Nanobody variants against a bacterial nuclear transport factor 2 family protein

The surface covered by the binder, on a bacterial nuclear transport factor 2 family protein, combined strands rich in aromatic and aliphatic side chains, one face of a helix, and several more polar loops. The binder was a 118-residue nanobody. All structures and effects on binding were computed with a model, and none was measured.

Target sequence: MADRDDVLARLGRLEDERAVLRTLHRYCHAIDYGVESEWVDCFTSEGVFDTRYAAGQGMESARYSGRGELAAFIAQHPRAPKTKHKHVIAVPLIDLSGDRADASSYFELLLADDADRRIFAFGRYLDRLERCADGIWRFSLRIAEIESAGTDFPGR

Starting nanobody: EVQLVESGGGLVQPGGSLTLSCAASGFTFSDYIMAWYRQAPGKKRELVAGVNDEGRPLYMDSVKGRFTISRDNAKNSVYLQMNSLRAEDTAVYYCAASRFLALFRGYWGQGTLVTVSS

Structure prediction before any mutation:
């Protein structure tokens, strides 16, 4: 009895972890290829995308809150095929608590141009997610903590 | 060499208007997101507005409805039309260029001062 109920509970947690991971992946696919409605749908209706730089890296952070600002952000973001880039995530840690989750992961932004292909930026994502009424996990907060970014201006 | 040169700042009364301009050179302008930032005395530099390579704009809430960003790729220039100016808009305004707005580490211009005096 306890073993059967325990197995079902453990399976539910594994399914939730995979569903959280799917949202992390959806984000990357949508932003790279400019699927704007899919990218916005990764966030809750009042979700926040917050960009932060490690100290001494340049400009101040920017915060985009709610569907309107998120839609404006993604609308101006570069996308395939004109911009050859990939958001690659790795080493996710996911902590579930009921219908909420905290996740952290590394990201690398790959960029290619006529001369070469390179890691243009890296850092980590610090995330809070919620399981929404439709069963989909969405970011209530995604912090992109940029630890390193290259210059945009090519040398010869 | 990469250059960004802002102009058009000045003294204006509350409710007034100004147009800022930024002339760019030394890079393929049409490939870059152009943005305006501002820095008030004693405050951190903040994003005001951006416009991508295809002309799609982004505005921060503090200026939405009052400011309009635009670009002219033939003239390698970006503009910020500022209407309904308020005292809190007083700042040095900087033109900036980047491939990715969220990952800005590109070039800054020297800035142009906007003073809104009551």
């Amino acid at each position: 009895m306890a073993d059967r109920d325990d197995v079902l509970a453990r399976l539910g947690r594994l399914e939730d972890e995979r569903a959280v991971l799917r949202t992390l992946h959806r984000y990357c696919h949508a932003i790279d290829y400019g699927v704007e409605s899919e990218w916005v749908d990764c966030f809750t209706s009042e979700g926040v995308f917050d960009t932060r730089y490690a100290a001494g890296q340049g400009m101040e952070s920017a915060r985009y809150s709610g569907r309107g600002e998120l839609a404006a952000f993604i609308a101006q973001h570069p996308r395939a095929p004109k911009t050859k880039h990939k958001h690659v995530i790795a080493v996710p840690l996911i902590d579930l608590s009921g219908d909420r989750a905290d996740a952290s992961s590394y990201f690398e932004l790959l960029l290619a141009d006529d001369a070469d292909r390179r890691i243009f930026a890296f850092g980590r994502y610090l995330d809070r997610l919620e399981r929404c009424a439709d069963g989909i996990w969405r970011f209530s907060l995604r912090i992109a903590e940029i630890e390193s970014a290259g210059t945009d201006f090519p040398g010869r | 060499e990469v250059q960004l040169v802002e102009s058009g700042g000045g003294l204006v009364q509350p409710g007034g208007s100004l147009t800022l301009s930024c002339a760019a050179s030394g890079f393929t302008f049409s490939d870059y997101i152009m943005a305006w930032y501002r820095q008030a005395p004693g405050k951190k530099r903040e994003l005001v507005a951006g416009v991508n390579d295809e002309g799609r704009p982004l505005y921060m809430d503090s200026v939405k409805g009052r400011f309009t960003i635009s670009r002219d790729n033939a003239k390698n220039s970006v503009y910020l039309q500022m209407n309904s100016l308020r005292a809190e808009d007083t700042a040095v305004y900087y033109c900036a260029a980047s491939r990715f707005l969220a990952l800005f580490r590109g070039y800054w211009g020297q800035g142009t001062l906007v003073t809104v005096s009551s």

Numbering ran sequentially along each chain, without an antibody scheme. At the start, the binder's CDR3 placed F100 and L103 against the strands, CDR2 covered the helix, and CDR1 met target D152 and F153. Each variant was made from and compared with the baseline, the best design up to that point. All replacements were in the binder.

When F27L and F100Y were applied, predicted binding stayed flat, and neither was kept. Binder position 27 shifted from target F153 to P154, while binder V2 and Y32 also left F153. The tyrosine at 100 retained most of the phenylalanine's packing, losing target T83 but hydrogen bonding to H85.

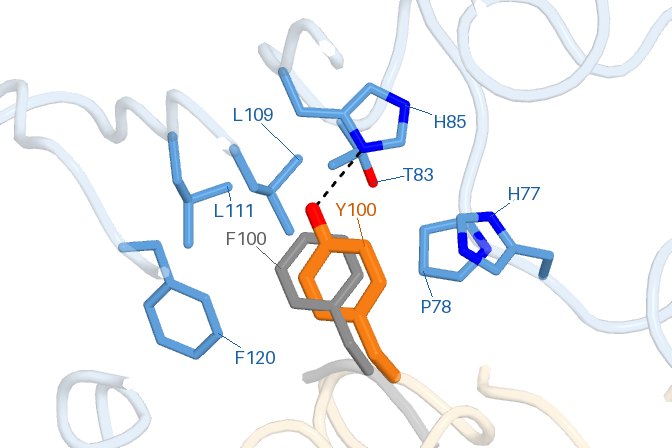
F100Y is shown among target H77, H85, L109 and F120, with the old side chain gray, the new one orange and target residues blue. In every panel, a dashed line is a polar contact in that particular model; a bond that most other predictions lack is treated as absent in the text.

Per the model, F100Y with A102T probably left recognition of the target intact, and the baseline stood. The tyrosine again bonded to target H85. The larger threonine reached target F49 and T51 as well as F73, and its backbone bonded to Y53. Burying polar groups costs them their water, which may have offset these additions.

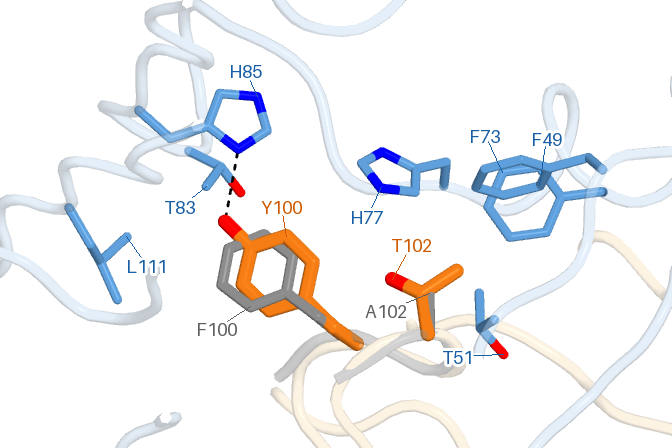
F100Y and A102T are shown with target F49, T51, F73 and H85.

Y32D with L101W, compared with the baseline, was predicted to reduce affinity and was dropped. Binder Y32 had lain against target D152 and F153, and binder L101 against target Q76. The variant could not be placed reliably, so repulsion from D152 and crowding by the tryptophan remained conjectures.

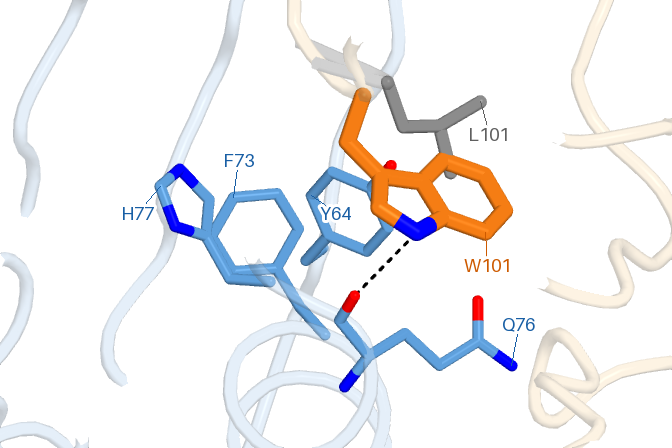
L101W is shown beside target Y64, F73, Q76 and H77.

After L58I and L103G, modelled binding deteriorated, and the pair was discarded. The isoleucine kept the leucine's partners, target Y64, A72, F73 and Q76. Binder L103 had nestled against target F120, A121 and I146, whereas glycine only grazed the surface. Binder F104 picked up target L109 and F120, but that apparently did not make up for the missing hydrophobic side chain.

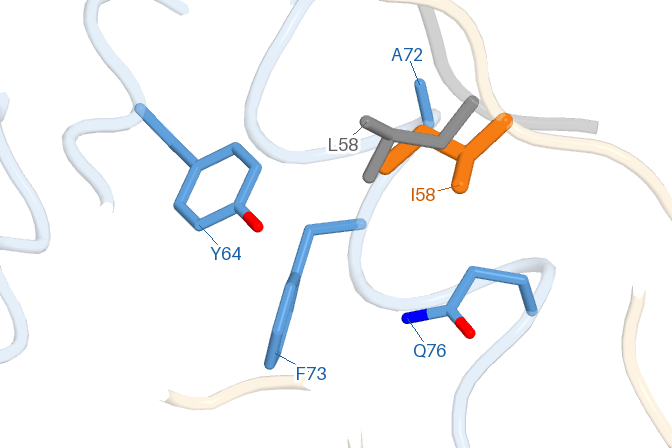
L58I is shown against target Y64, A72, F73 and Q76.

Relative to the baseline, P57L with R99G was expected to bind far worse and was set aside. Binder P57 had no stable partner, while R99 had rested on target D152. No dependable pose emerged. Removing a proline and adding a glycine both loosen a backbone, so either loop may have lost its shape.

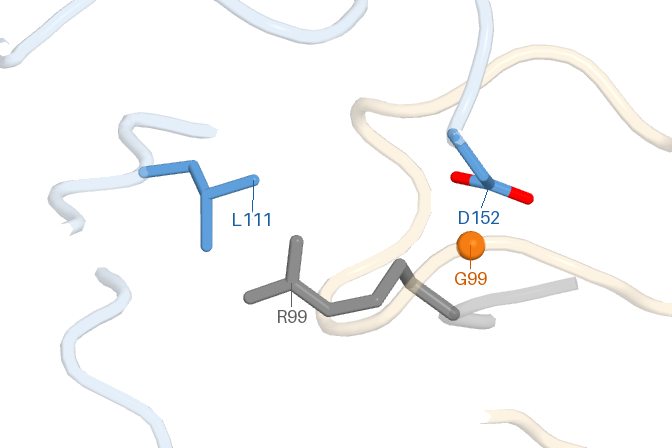
R99G, overlaid on the earlier design's pose, is shown near target L111 and D152.

When introduced alone, R105K had no appreciable effect on predicted binding and was not adopted. Lysine preserved the positive charge and the hydrogen bond to the backbone of target A149, giving up the bond to Q57 and leaning on M59. The Q57 bond therefore seemed dispensable.

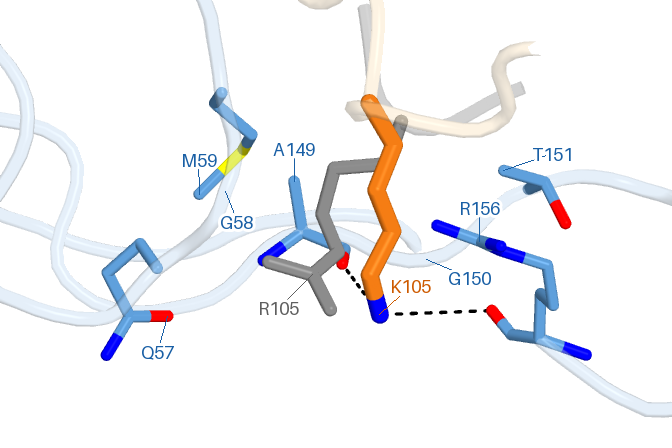
R105K is shown with target Q57, M59 and A149.

With F100L applied, computed binding stayed flat, and phenylalanine remained. The smaller leucine held target H77, P78 and L109 but no longer reached T83, H85, L111 or F120. Partial hydrophobic filling of this pocket appeared sufficient, even without a ring.

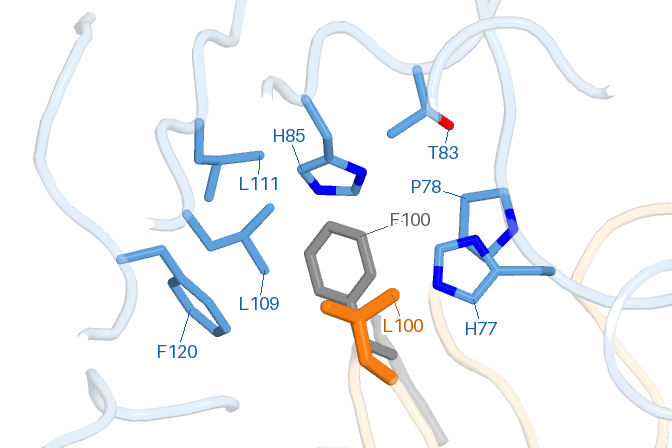
F100L is shown among target H77, P78, H85, L109 and F120.

According to the model, Y107F probably left recognition intact, so the baseline was unchanged. The ring still met target F153 and also touched R156, suggesting that the tyrosine hydroxyl had contributed little at this end of CDR3.

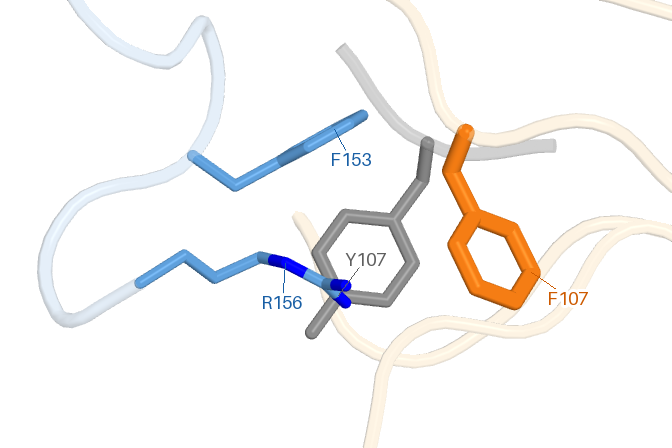
Y107F is shown beside target F153 and R156.

L58I with R105K was predicted to preserve the baseline's affinity and was not carried forward. This time the isoleucine kept target A72 and Q76 but lost Y64 and F73, while the lysine behaved as before. That tolerance pointed to L103G as the likelier cause of the earlier loss with L58I.

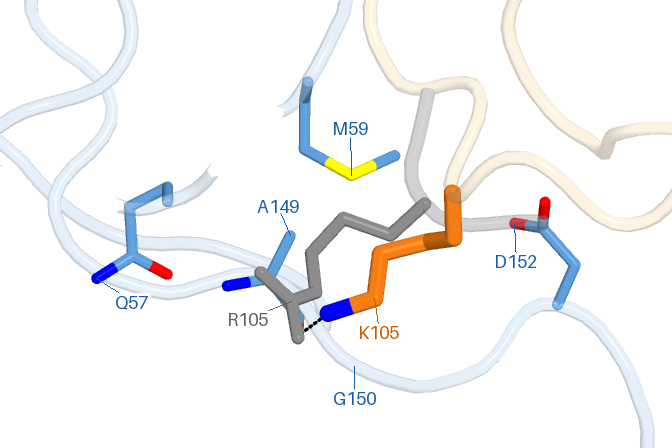
R105K is shown near target Q57, M59, A149 and D152.

Predicted binding after N52D and L103V deteriorated sharply, and both were dropped. Binder N52 had hydrogen bonded to the backbone of target Q76, and binder L103 had occupied the patch around target F120. Aspartate lacks asparagine's side-chain donor and valine has less reach than leucine, but without a trustworthy pose neither explanation could be confirmed.

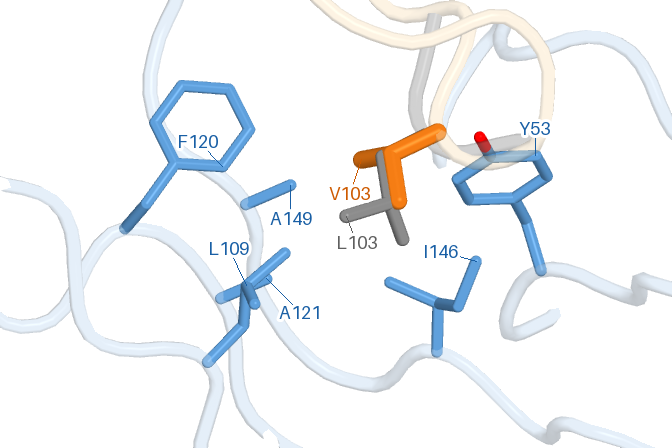
L103V is shown with target Y53, F120, A121 and I146.

Relative to the baseline, F104G with R105E was predicted to bind far better, and this variant became the baseline. Binder F104 had offered only a backbone hydrogen bond to target Y53, which glycine retained. Position 105 left target Q57 and A149 to pair backbones with G150 and rest against T151, and binder R99 gained target L111. Shedding an idle ring or reversing the charge may have let CDR3 settle differently, but their shares could not be separated.

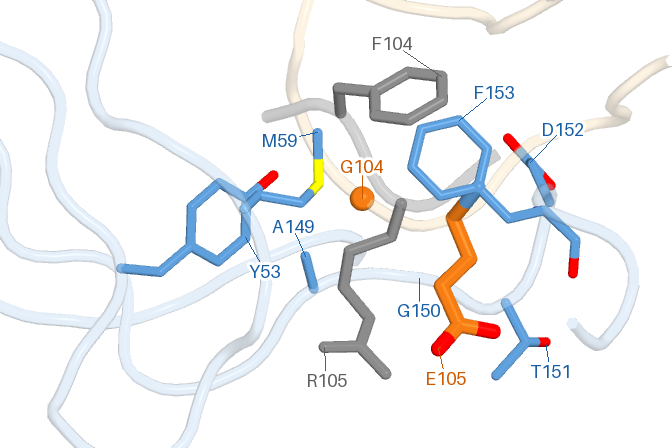
F104G and R105E are shown with target Y53, A149, G150 and T151.

When introduced into that design, G104L improved modelled binding and was kept. Leucine packed against target Y53 and A149, where glycine had supplied only a backbone bond. Binder E105 lost its bond to target G150, but the binder's framework joined in, with K44 touching target G58 and M59 and R45 pairing backbones with G58. A flexible aliphatic side chain seemed to use this spot as the original ring had not.

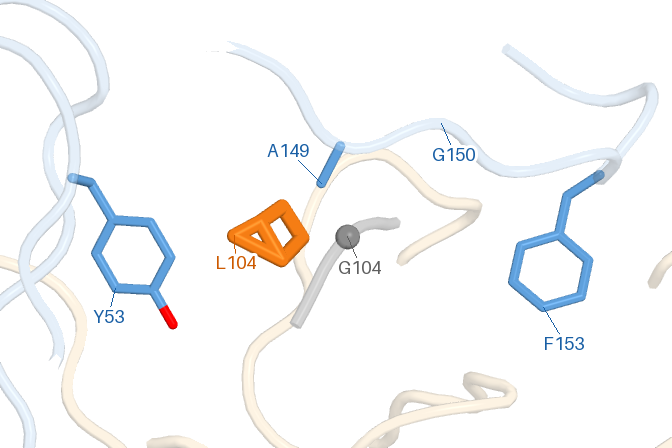
G104L is shown beside target Y53, A149, G150 and F153.

When R56E and L101I were applied, predicted binding went up, and both entered the baseline. Binder R56, originally salt-bridged to target E36, by now touched only Q76, and glutamate added A75. The isoleucine at 101 kept target Q76 and gained the ring of F73. A closer fit along the helix was a plausible reason, though neither replacement was tested alone.

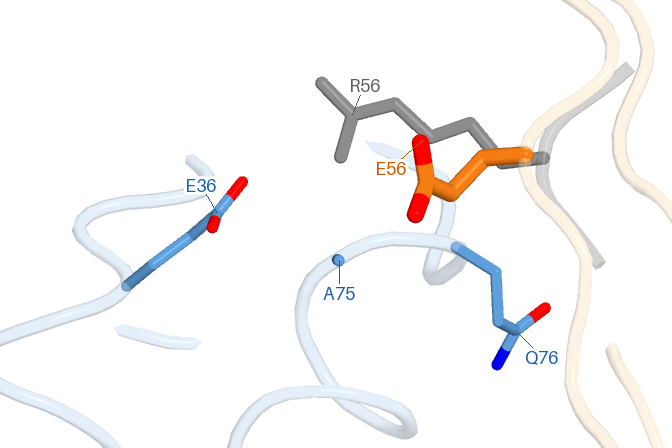
R56E is shown with target E36, A75 and Q76.

Per the model, E105L probably impaired recognition severely, so glutamate stayed. It had lain against target F120, and the leucine variant had no reliable placement. That contact did not explain the loss. Since arginine, lysine and glutamate had all been accommodated, the position may have needed a polar or charged tip.

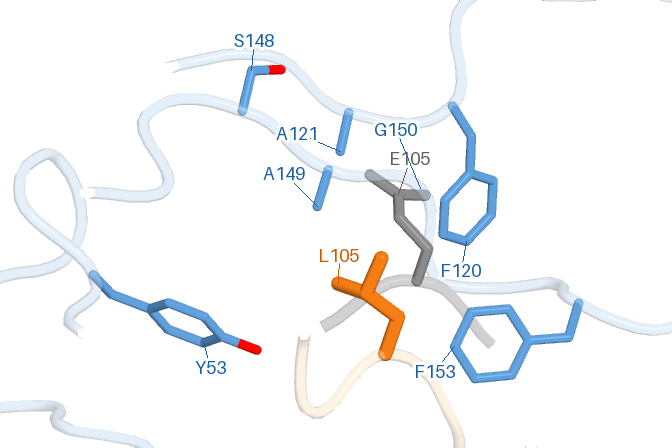
E105L is shown among target Y53, F120, S148 and A149.

S30V, compared with the baseline, was predicted to preserve affinity and was not taken up. Neither serine nor valine at this CDR1 position made lasting contact with the target, which probably accounted for the indifference.

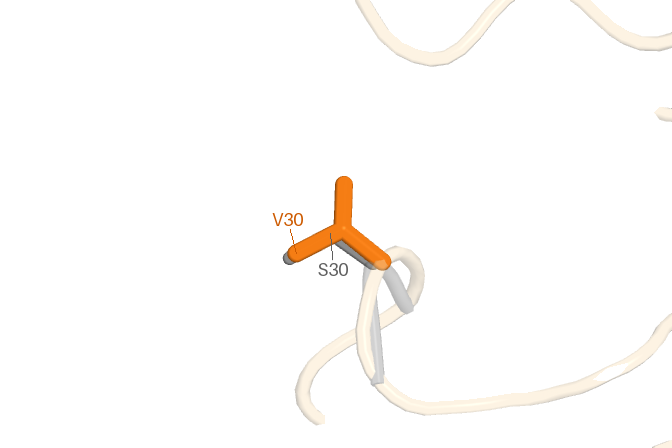
S30V is shown with no target residue near enough to draw.

After L58V and L103I, computed binding deteriorated, and the baseline held. The shorter valine kept target A72 and Q76 but lost the aromatic Y64 and F73. The isoleucine retained target F120 and I146 and added A121. This cast suspicion on the valine, although L58I had once shed the same partners without penalty, so the contacts were an incomplete explanation.

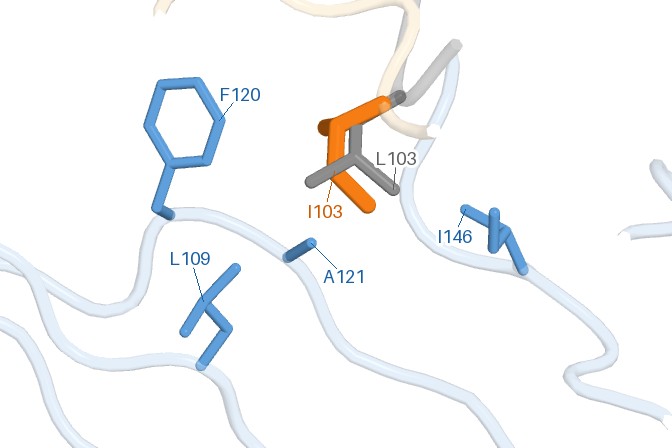
L103I is shown against target L109, F120, A121 and I146.

Relative to the baseline, P57V with L103I was expected to bind about the same and was not retained. Valine, like proline, only brushed target A72, while the isoleucine covered target L109, F120, A121 and I146. Position 103 seemed to accept either leucine isomer, strengthening the case against L58V.

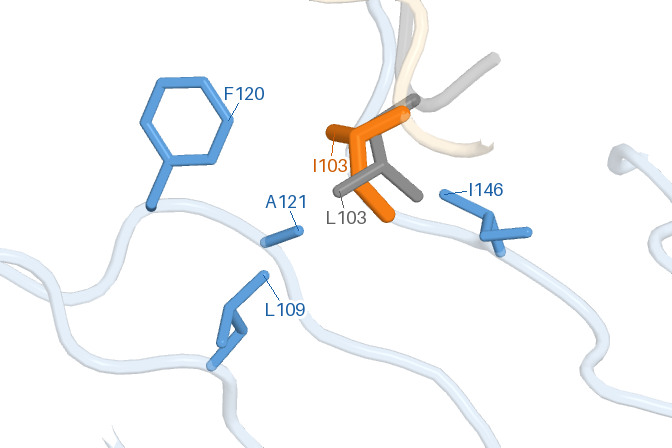
L103I is shown with target L109, F120, A121 and I146 around it.

When introduced together, P57D and F100Y greatly impaired predicted binding and were discarded. The aspartate scarcely met target A72, and the tyrosine again bonded to target H85 while losing L111. The binder shifted, however, and its K44 and R45 came away from target G58 and M59. F100Y had been tolerated in earlier pairs, making the charge at 57 the likelier cause, though those pairs were built on a different baseline.

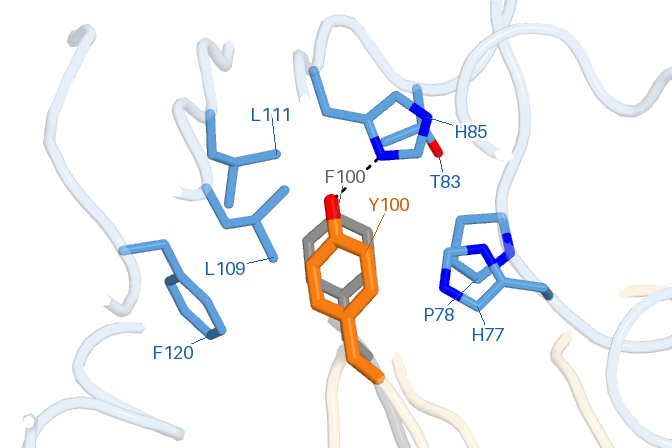
F100Y is shown among target H77, P78, H85, L111 and F120.

The best design carried R56E, L101I, F104L (by way of glycine) and R105E. Its interface was modelled with confidence, and it was predicted to bind far better than the start.

Final nanobody: EVQLVESGGGLVQPGGSLTLSCAASGFTFSDYIMAWYRQAPGKKRELVAGVNDEGEPLYMDSVKGRFTISRDNAKNSVYLQMNSLRAEDTAVYYCAASRFIALLEGYWGQGTLVTVSS

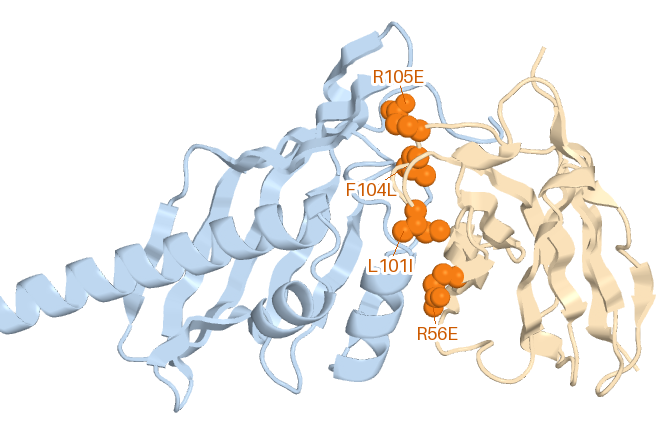
The whole final complex is shown with the target pale blue, the binder pale orange and side chains that differ from the start as orange spheres.

The predictions favored a hydrophobic stretch of CDR3 at the heart of the interface. Binder position 100 suited phenylalanine or leucine against target H77, P78 and L109, and 101 carried isoleucine against target F73 and Q76. Position 103 suited leucine or isoleucine on target F120 and I146, and 104 leucine on target Y53 and A149, followed by a polar residue, with glutamate at 105 in the best design. Around this core, binder N52, E56 and L58 held the helix, binder D53 formed a salt bridge with target K82, and framework K44 and R45 lay along the target loop from G58 to E60.

The clearest thing to avoid was leucine at binder position 105. On the weaker evidence of paired replacements, the predictions also disfavored shortening 58 or 103, aspartate at 32, 52 or 57, tryptophan at 101, and combining P57L with R99G.